# A Nanobody Against a Greasy, Acid-Dotted Face of a VapC Toxin

Some protein surfaces offer a binder an obvious handle. This one offers a mixture. The target is a VapC family toxin of a type II toxin-antitoxin system from Pseudomonadota, and the face in question is built mostly from helices lined with leucine, alanine and methionine. Greasy side chains like these reward close, water-excluding contact, but they give little direction to a binder that has to settle in one place. Scattered among them are a few acids, which could pair with positive charge, and a stretch of exposed backbone that could take hydrogen bonds. The chemical problem is to cover the grease and satisfy the polar spots at the same time, using loops that must also hold their own shape.

The binder is a nanobody, a single antibody domain that makes most of its contacts through three loops, CDR1, CDR2 and CDR3. Nobody made or tested any of these proteins: the structures are computed, and so is every statement about how well they bind.

Target sequence: MIGLDTNVLVRLLTADDENQLEAATRMMTPFEGIAHSFYINDMVLVELVWVLRRLYGFAREDCLLAIQALLNSDAYAFEDRARLAVILNLCKEQEHDFADAMIVFKNTAASCEYTATFDKAMSGLLYVKVI

Starting nanobody sequence: QVQLQESGGGLVQAGDSLRLSCTTSGSNLPIFAMGWFRQAPGEEREFGASIRNNGKTNYADSVKGRFTISRDNAKNTVYLQMNSLKAEDTAVYYCAAKLINGGLRPDRFDYWGQGTQVTVSS

Folding the sequences together gives this model.
Amino acid sequence: MIGLDTNVLVRLLTADDENQLEAATRMMTPFEGIAHSFYINDMVLVELVWVLRRLYGFAREDCLLAIQALLNSDAYAFEDRARLAVILNLCKEQEHDFADAMIVFKNTAASCEYTATFDKAMSGLLYVKVI
Amino acid sequence: QVQLQESGGGLVQAGDSLRLSCTTSGSNLPIFAMGWFRQAPGEEREFGASIRNNGKTNYADSVKGRFTISRDNAKNTVYLQMNSLKAEDTAVYYCAAKLINGGLRPDRFDYWGQGTQVTVSS
């Protein structure tokens, strides 16, 4: 199993560097048909959304589609696939920020009583306290 | 939800030209790679042409020089200009979209239209 850095996923999604896209494809090709060959951690997912939005001008919905495309492939492994699927559905239906939902869900999974925040927009997520 | 709708199919004579259109809804292009596939009766669906979000194109050998794929992101529309049509080009043509341009299964597309029939008579 090979861990992926954010910039590899950026090349696959944007194709903005042909040499790096070809190098990523060559690295991945021997693992075709082998499930869960490429590991994507939650930090990479959050950074990916930030990079796509800030540097590539993706709209929020486009970033969610990109994460969904990764989740739909059996080539990738995640920290918690079921949690990621719930977060994506929540973000699509309730307009929550992806990074905010990731923070809150991971804190809840760690048995935190609540997530403390200054951001009033986060108050719609479960187990959040605006201070 | 992303939806794809093809149009512009029909019956034409060999040697004629035809332009297919594919309109997307439910998301903002230009983030998609777009493709055209075709399926003749009794055959498997085959790749025809693709265009990346950065405008780079690829063509199947059978259509190179005769077909041109293009995109108009302002209209959320992808075109397939088909020139010098042959009877062997008779097929249902499908528009497809994906967000992942490389990696495993580069010919795998996530969203598909319903198809439009192109019939080329001799």

Residues are numbered straight along each chain, not by an antibody scheme.

In the starting model, CDR2 handled much of the polar work. Binder Arg52 and Lys56 both formed salt bridges with target Glu18, while Asn53 lay against Thr14 and Asn54 hydrogen-bonded to the backbone of Ala15. In CDR1, Ile31 sat against Phe58 and Asp62. CDR3 covered the greasy helices: Leu99 on Leu65, Ile100 on Ala69, and Leu104 among Met28, Glu32 and Phe38. Val2, from the framework, also rested on Leu65. Each variant below changed the best design found up to that point, called the working design.

1. The first mutation was asparagine 101 to glutamine, in the middle of CDR3. Asn101 paired backbone to backbone with target Leu12, used its side chain to hydrogen-bond to the backbone of Leu13, and touched Ala15. The asparagine 101 to glutamine variant showed greatly improved predicted binding to the target, so glutamine was carried forward. The backbone pairing with Leu12 survived. The side chain's hydrogen bond to Leu13 did not, but Gln101 now lay against Leu13, Thr14 and Ala15. A plausible reason is length: glutamine has one more carbon than asparagine, enough to cover more of this stretch while staying polar.

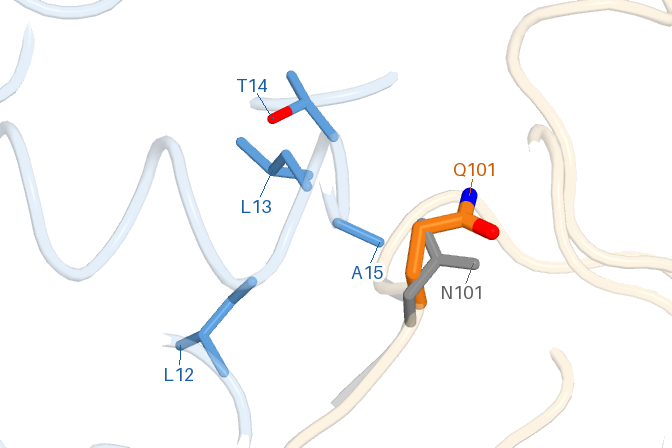
Close-up of asparagine 101 to glutamine, with the old side chain in gray, the new one in orange and target residues Leu12, Leu13, Thr14 and Ala15 in blue. In every panel, a dashed line is a polar contact in that particular model; a bond that most other predictions lack is treated as absent in the text.

2. The next variant paired glycine 103 to tryptophan with tyrosine 111 to methionine, both in CDR3. Gly103 has no side chain to offer, but its backbone hydrogen-bonded to target Thr25. Tyr111 only grazed Leu65. If both mutations were made, binding of this binder to the target would probably be badly compromised, and the working design stayed as it was. Neither new side chain could be placed with confidence, so there were no new contacts to interpret. Tryptophan is the largest side chain and glycine the smallest, so crowding at 103 may have contributed, though the pair was not separated.

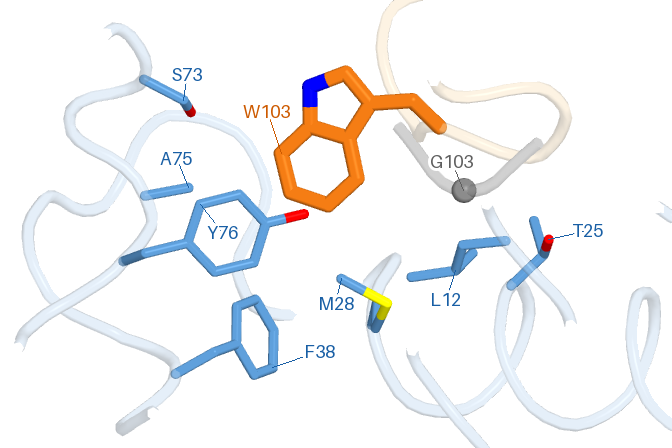
Close-up of glycine 103 to tryptophan, with target residues including Thr25, Met28 and Phe38.

3. Isoleucine 100 to leucine was a much quieter change. Ile100, also in CDR3, rested on target Ala69. If isoleucine 100 is made leucine, the binder is predicted to bind the target about equally well, so the isoleucine was kept. The modelled contact moved, with Leu100 lying against Leu12 and Leu13 instead of Ala69. The two side chains are equally greasy and have the same number of atoms, which may be why one could stand in for the other on a surface with several greasy places to rest.

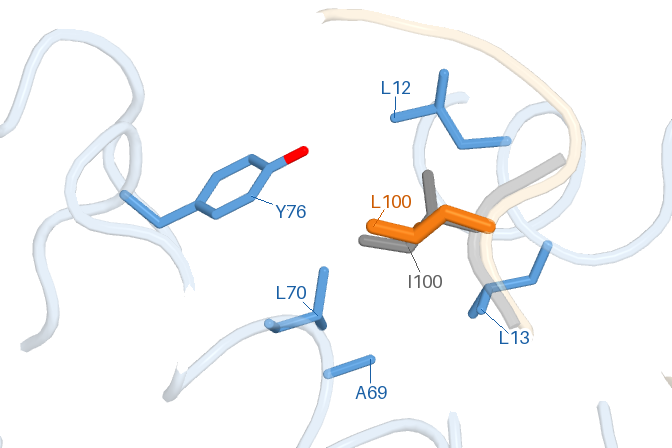
Close-up of isoleucine 100 to leucine, with target residues Leu12, Leu13 and Ala69 among those drawn.

4. Two loops changed together here: phenylalanine 32 to proline in CDR1 and arginine 52 to isoleucine in CDR2. Phe32 made only slight contact with target Leu65, whereas Arg52 held a salt bridge with Glu18. With both mutations in place, the binder was now predicted to bind the target far less readily, and neither was kept. The model gave no reliable position for either new residue. Isoleucine carries no charge and cannot form a salt bridge with Glu18, which may be part of the cost, but this variant alone cannot divide the loss between the two positions.

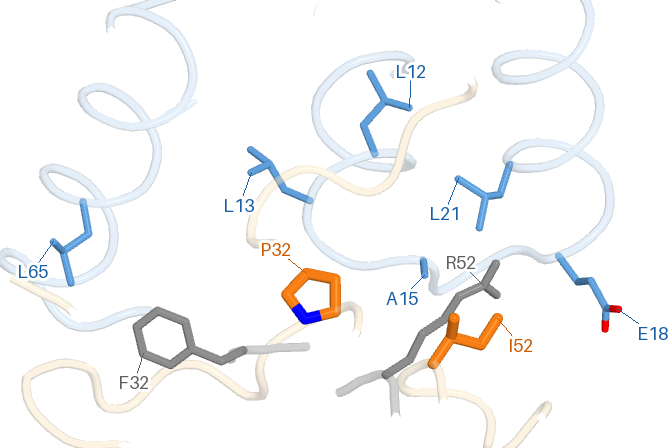
Close-up of arginine 52 to isoleucine and phenylalanine 32 to proline, with target residues including Glu18 and Leu65.

5. Arginine 108 to tryptophan tested a position near the end of CDR3. In the working design, Arg108 was close to target Asn72 but made little of it. Against the target, the arginine 108 to tryptophan variant was predicted to perform on par with the working design, which kept its arginine. Trp108 formed no lasting contact of its own. With so little touching the target before or after, a small effect is what one might expect.

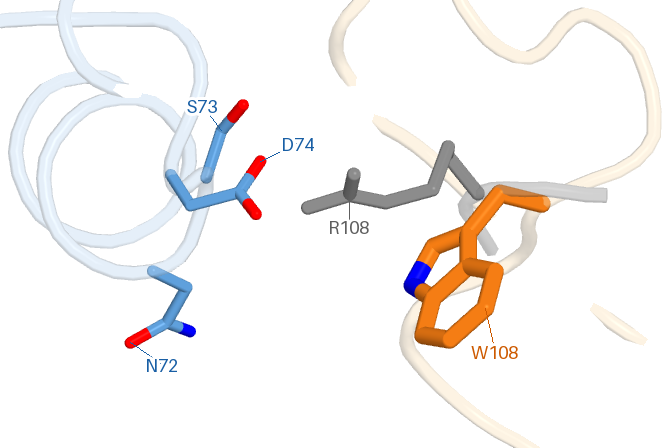
Close-up of arginine 108 to tryptophan, with target residues Asn72, Ser73 and Asp74.

6. Phenylalanine 32 to proline now appeared alone, with Arg52 left intact. The old ring, as before, had only a light brush with target Leu65. The phenylalanine 32 to proline variant showed sharply reduced predicted binding to the target, and phenylalanine stayed. Proline 32 had no dependable modelled position. This variant isolates the mutation: the swap at 32 was enough to cause a large predicted loss without any change at 52. So slight a contact with the target does not explain that. Losing the aromatic ring may have disturbed the nanobody's own loop.

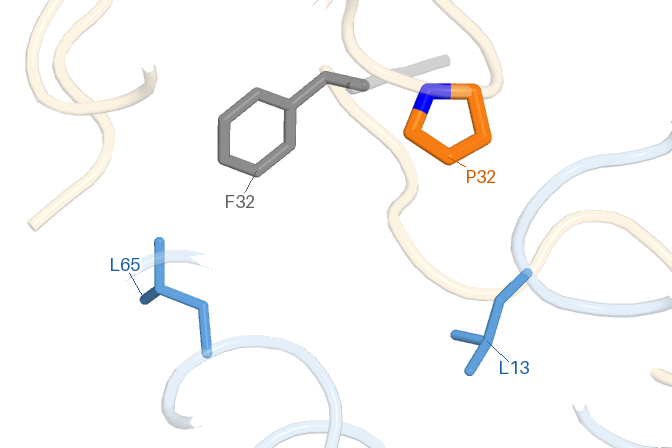
Close-up of phenylalanine 32 to proline, with target residues Leu13 and Leu65.

7. Glycine 103 to histidine came with tyrosine 111 to isoleucine. The starting contacts were the familiar ones: the backbone of Gly103 hydrogen-bonded to target Thr25, and Tyr111 lightly touched Leu65. If these two mutations were made, binding would probably be severely compromised, and the working design was left alone. Once again neither replacement settled into a trustworthy pose. Histidine is smaller than tryptophan but still far bulkier than glycine, so crowding remains a possible cause, with the change at 111 an equally open one.

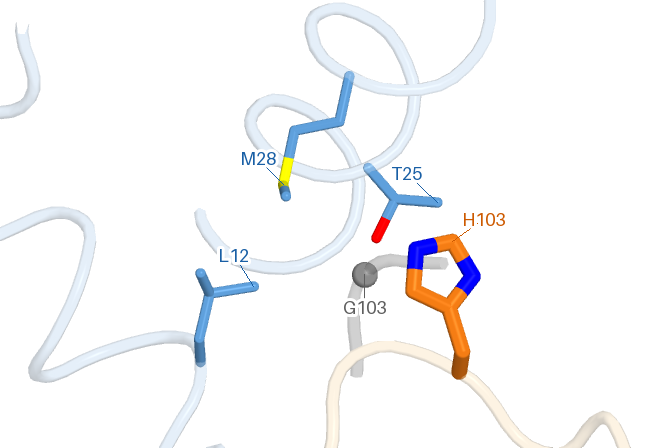
Close-up of glycine 103 to histidine, the variant laid onto the earlier design's pose, with target residues Leu12, Thr25 and Met28.

8. Lysine 56 to arginine was joined by glycine 103 to serine. Lys56, in CDR2, lay along target Glu18 and formed a salt bridge with it, while Gly103 kept its backbone hydrogen bond to Thr25. If lysine 56 is made arginine and glycine 103 serine, the binder is predicted to bind the target worse, though the drop was not among the largest. Neither mutation was adopted. Arg56 preserved both the contact and the salt bridge with Glu18, as a like-for-like swap of positive charge might. Ser103, however, had no steady contact with the target. The lost hydrogen bond to Thr25 may account for the drop, but the two changes were not tested apart.

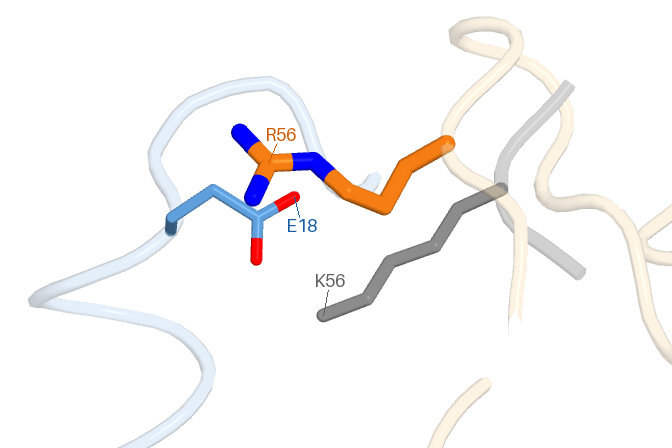
Close-up of lysine 56 to arginine, with target residue Glu18.

9. CDR1 took two neighboring mutations, isoleucine 31 to aspartate and phenylalanine 32 to lysine. Ile31 rested on target Phe58 and Asp62; Phe32 reached Leu65 only marginally. Carrying this pair, the binder was now predicted to bind the target much less readily, so both original residues remained. The new side chains could not be located reliably. Aspartate 31 would bring a negative charge to a place where Ile31 had met the acid Asp62, and like charges repel. That is a reasonable suspicion, but the lysine at 32 changed at the same time.

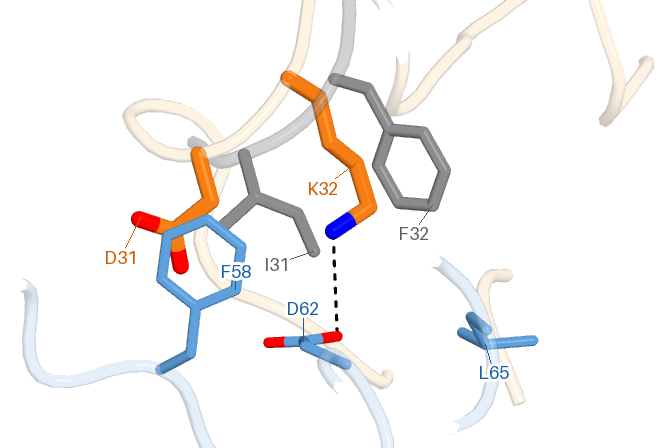
Close-up of isoleucine 31 to aspartate and phenylalanine 32 to lysine, with target residues Phe58, Asp62 and Leu65.

10. Glutamine 101 to phenylalanine was combined with arginine 105 to tyrosine. Gln101 paired with the backbone of target Leu12 and covered Leu13, Thr14 and Ala15; Arg105 was only just within reach of Glu32. Against the target, this double variant was predicted to perform far worse than the working design, which therefore kept Gln101 and Arg105. Its contacts do not show why. Phe101 retained the backbone pairing and the same neighbors, and Tyr105 gained contact with Glu32 and a hydrogen bond to the backbone of Gly33. The one loss on view was Asn54's hydrogen bond to the backbone of Ala15, which seems small beside the predicted drop.

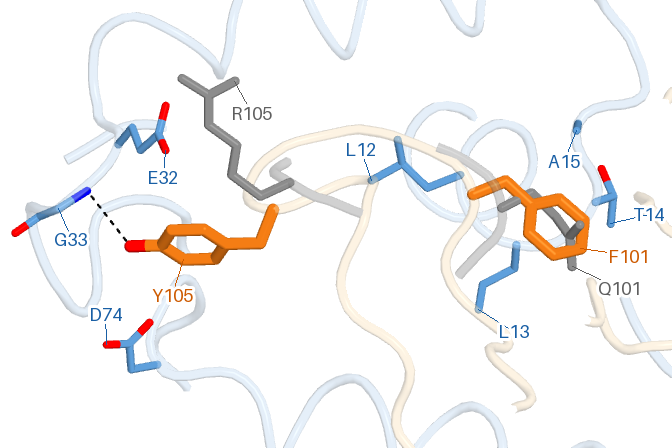
Close-up of glutamine 101 to phenylalanine and arginine 105 to tyrosine, with target residues including Leu12, Ala15, Glu32 and Gly33.

11. Two CDR3 leucines, 99 and 104, were both changed to tryptophan. Leu99 sat on target Leu65 and Ala66, and Leu104 on Met28, Thr29 and Glu32. The leucine 99 and leucine 104 to tryptophan variant showed heavily reduced predicted binding to the target, and the leucines were retained. The modelled interface no longer held either residue in a believable place. Tryptophan is greasy enough for this surface but much larger than leucine, so the likelier problem is size, at one position or both.

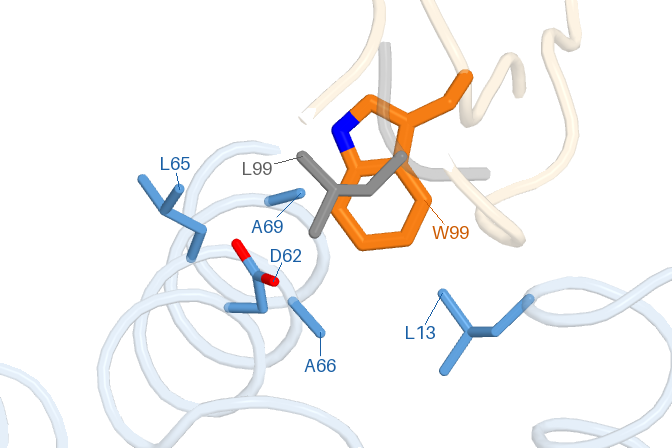
Close-up of leucine 99 to tryptophan, with target residues including Leu65, Ala66 and Ala69.

12. Leucine 99 to methionine came with glycine 102 to glutamine. Leu99 still covered target Leu65 and Ala66, while Gly102 had only marginal contact with Leu12, Leu21 and Thr25. If both mutations were made, binding of this binder to the target would probably be improved, and both were carried forward. Met99 extended its coverage to Ala69, and Gln102 lay on Leu12 and hydrogen-bonded to Thr25. Elsewhere, Arg108 gained a salt bridge with Glu32, while Gly103 lost its backbone bond to Thr25 and Leu104 its contact with Met28. The added side chain at 102 may have helped by covering surface that glycine could not, but the share due to each mutation is unknown.

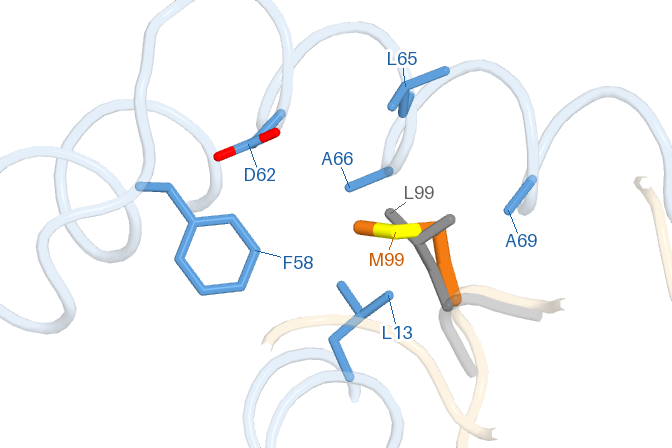
Close-up of leucine 99 to methionine, with target residues including Leu65, Ala66 and Ala69.

13. Position 102 changed again, glutamine to isoleucine, together with proline 106 to glycine. Gln102 had its contact with target Leu12 and its hydrogen bond to Thr25; Pro106 had no steady contact with the target. If glutamine 102 is made isoleucine and proline 106 glycine, the binder is predicted to bind the target better. Both mutations joined the working design. Ile102 lay against Leu12 and Leu21, Ile100 and Gln101 gained contact with Leu13 and Leu12 respectively, and Arg108 exchanged its salt bridge with Glu32 for one with Asp74. A greasy side chain between two leucines is a sensible match, although Gly106, which still touched nothing steadily, could have contributed through the loop.

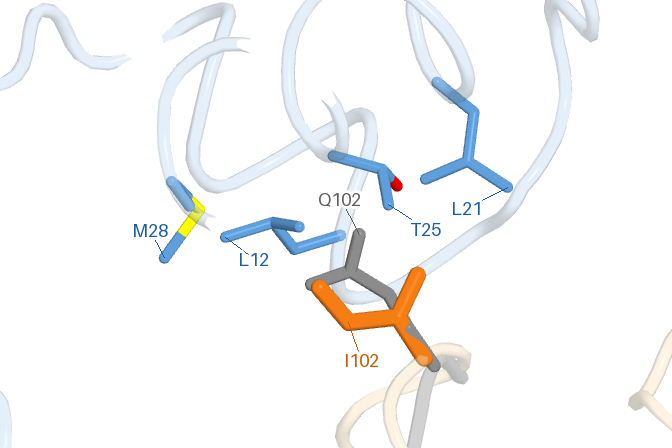
Close-up of glutamine 102 to isoleucine, with target residues including Leu12, Leu21 and Thr25.

14. Methionine 99 to leucine restored the original residue at that position, now within the altered loop. Met99 was in contact with target Leu13, Leu65, Ala66 and Ala69. With leucine back at 99, the binder was now predicted to bind the target about as before, and the working design kept its methionine. Leu99 held on to Leu65 and Ala69 but gave up the other two. Both side chains are greasy and of moderate size, which may be what matters most here.

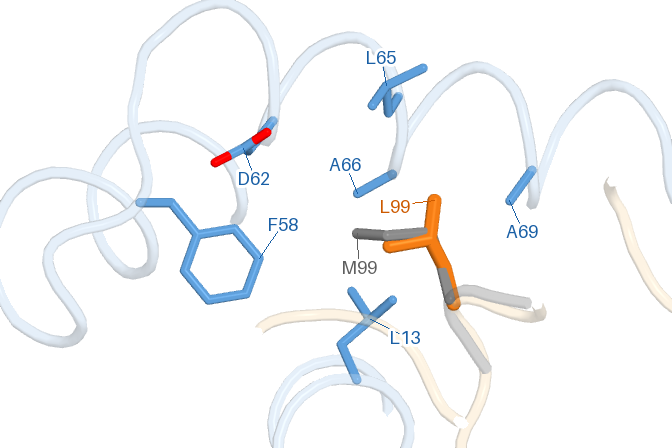
Close-up of methionine 99 to leucine, with target residues including Leu13, Leu65, Ala66 and Ala69.

15. Phenylalanine 32 to leucine was paired with tyrosine 111 to aspartate. Both old aromatic residues made only minor contact with target Leu65. Against the target, this variant was predicted to perform far worse than the working design, and neither mutation was taken up. No trustworthy placement emerged for Leu32 or Asp111. The variant removed two aromatic rings at once, and their loss may have unsettled the binder itself, since their contacts with the target were too slight to explain the result.

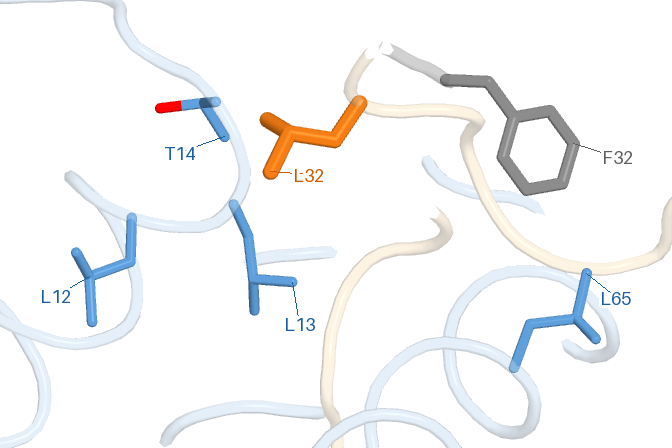
Close-up of phenylalanine 32 to leucine, the variant laid onto the earlier design's pose, with target residues including Leu13 and Leu65.

16. Aspartate 110 to phenylalanine stood alone, near the end of CDR3. Asp110 had only a glancing contact with target Ala69 and Asn72. The aspartate 110 to phenylalanine variant showed severely reduced predicted binding to the target, so aspartate remained. Phe110 had no position that could be relied on. The slight contacts of Asp110 do not explain so large a loss; exchanging a small charged side chain for a bulky greasy one may have upset the loop.

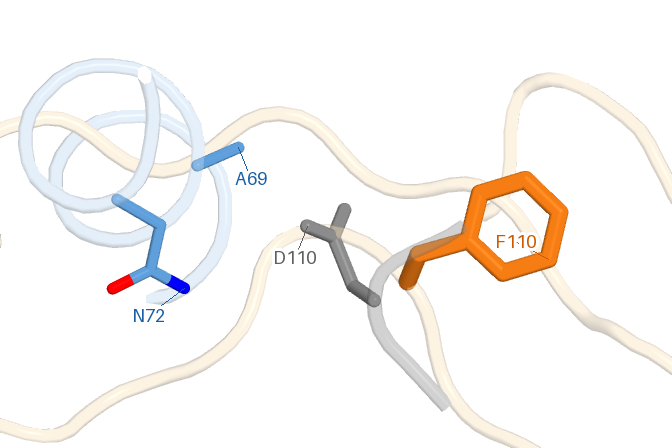
Close-up of aspartate 110 to phenylalanine, the variant laid onto the earlier design's pose, with target residues Ala69 and Asn72.

The best design overall was the one reached in variant 13. It carries glutamine 101, methionine 99, isoleucine 102 and glycine 106, and its predicted binding is far better than that of the starting nanobody.

Final nanobody sequence: QVQLQESGGGLVQAGDSLRLSCTTSGSNLPIFAMGWFRQAPGEEREFGASIRNNGKTNYADSVKGRFTISRDNAKNTVYLQMNSLKAEDTAVYYCAAKMIQIGLRGDRFDYWGQGTQVTVSS

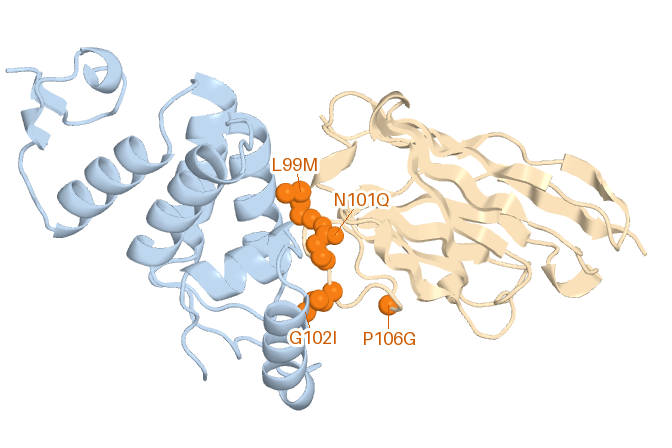
The whole final complex, with the target in pale blue, the binder in pale orange and the side chains that differ from the start shown as orange spheres.

What does this target want from a binder? Above all, the predictions favor a CDR3 that covers the greasy helices with side chains of moderate size. Position 99 accepted leucine or methionine, and position 100 isoleucine or leucine, with little difference. At 102, first glutamine and then isoleucine accompanied gains, though always with a second mutation. Tryptophan at 99 and 104 together is best avoided.

Position 101 gives the clearest positive lesson: glutamine was favored over asparagine along Leu12 to Ala15, with no other change involved. Phenylalanine there kept the contacts but came with a large predicted loss, in the company of a change at 105.

The acids call for positive charge. Arg52 and Lys56 both meet Glu18 in the final model, and arginine at 56 kept that salt bridge. Arg108 ends up paired with Asp74; tryptophan matched it earlier, before that salt bridge had formed, so its present worth is untested. Near Asp62, a greasy residue such as Ile31 looks safer than an acid. Asn53 and Asn54, which hydrogen-bond to the backbone of Thr14 and Ala15, and Val2, on Leu65, were never varied, but their contacts are good reasons to keep them.

Finally, the predictions favor leaving some quiet positions alone. Phe32 and Asp110 hardly meet the target, yet replacing Phe32 with proline, or Asp110 with phenylalanine, was costly on its own. Gly103 and Tyr111 also look sensitive, but every change there came with another, so that caution is weaker.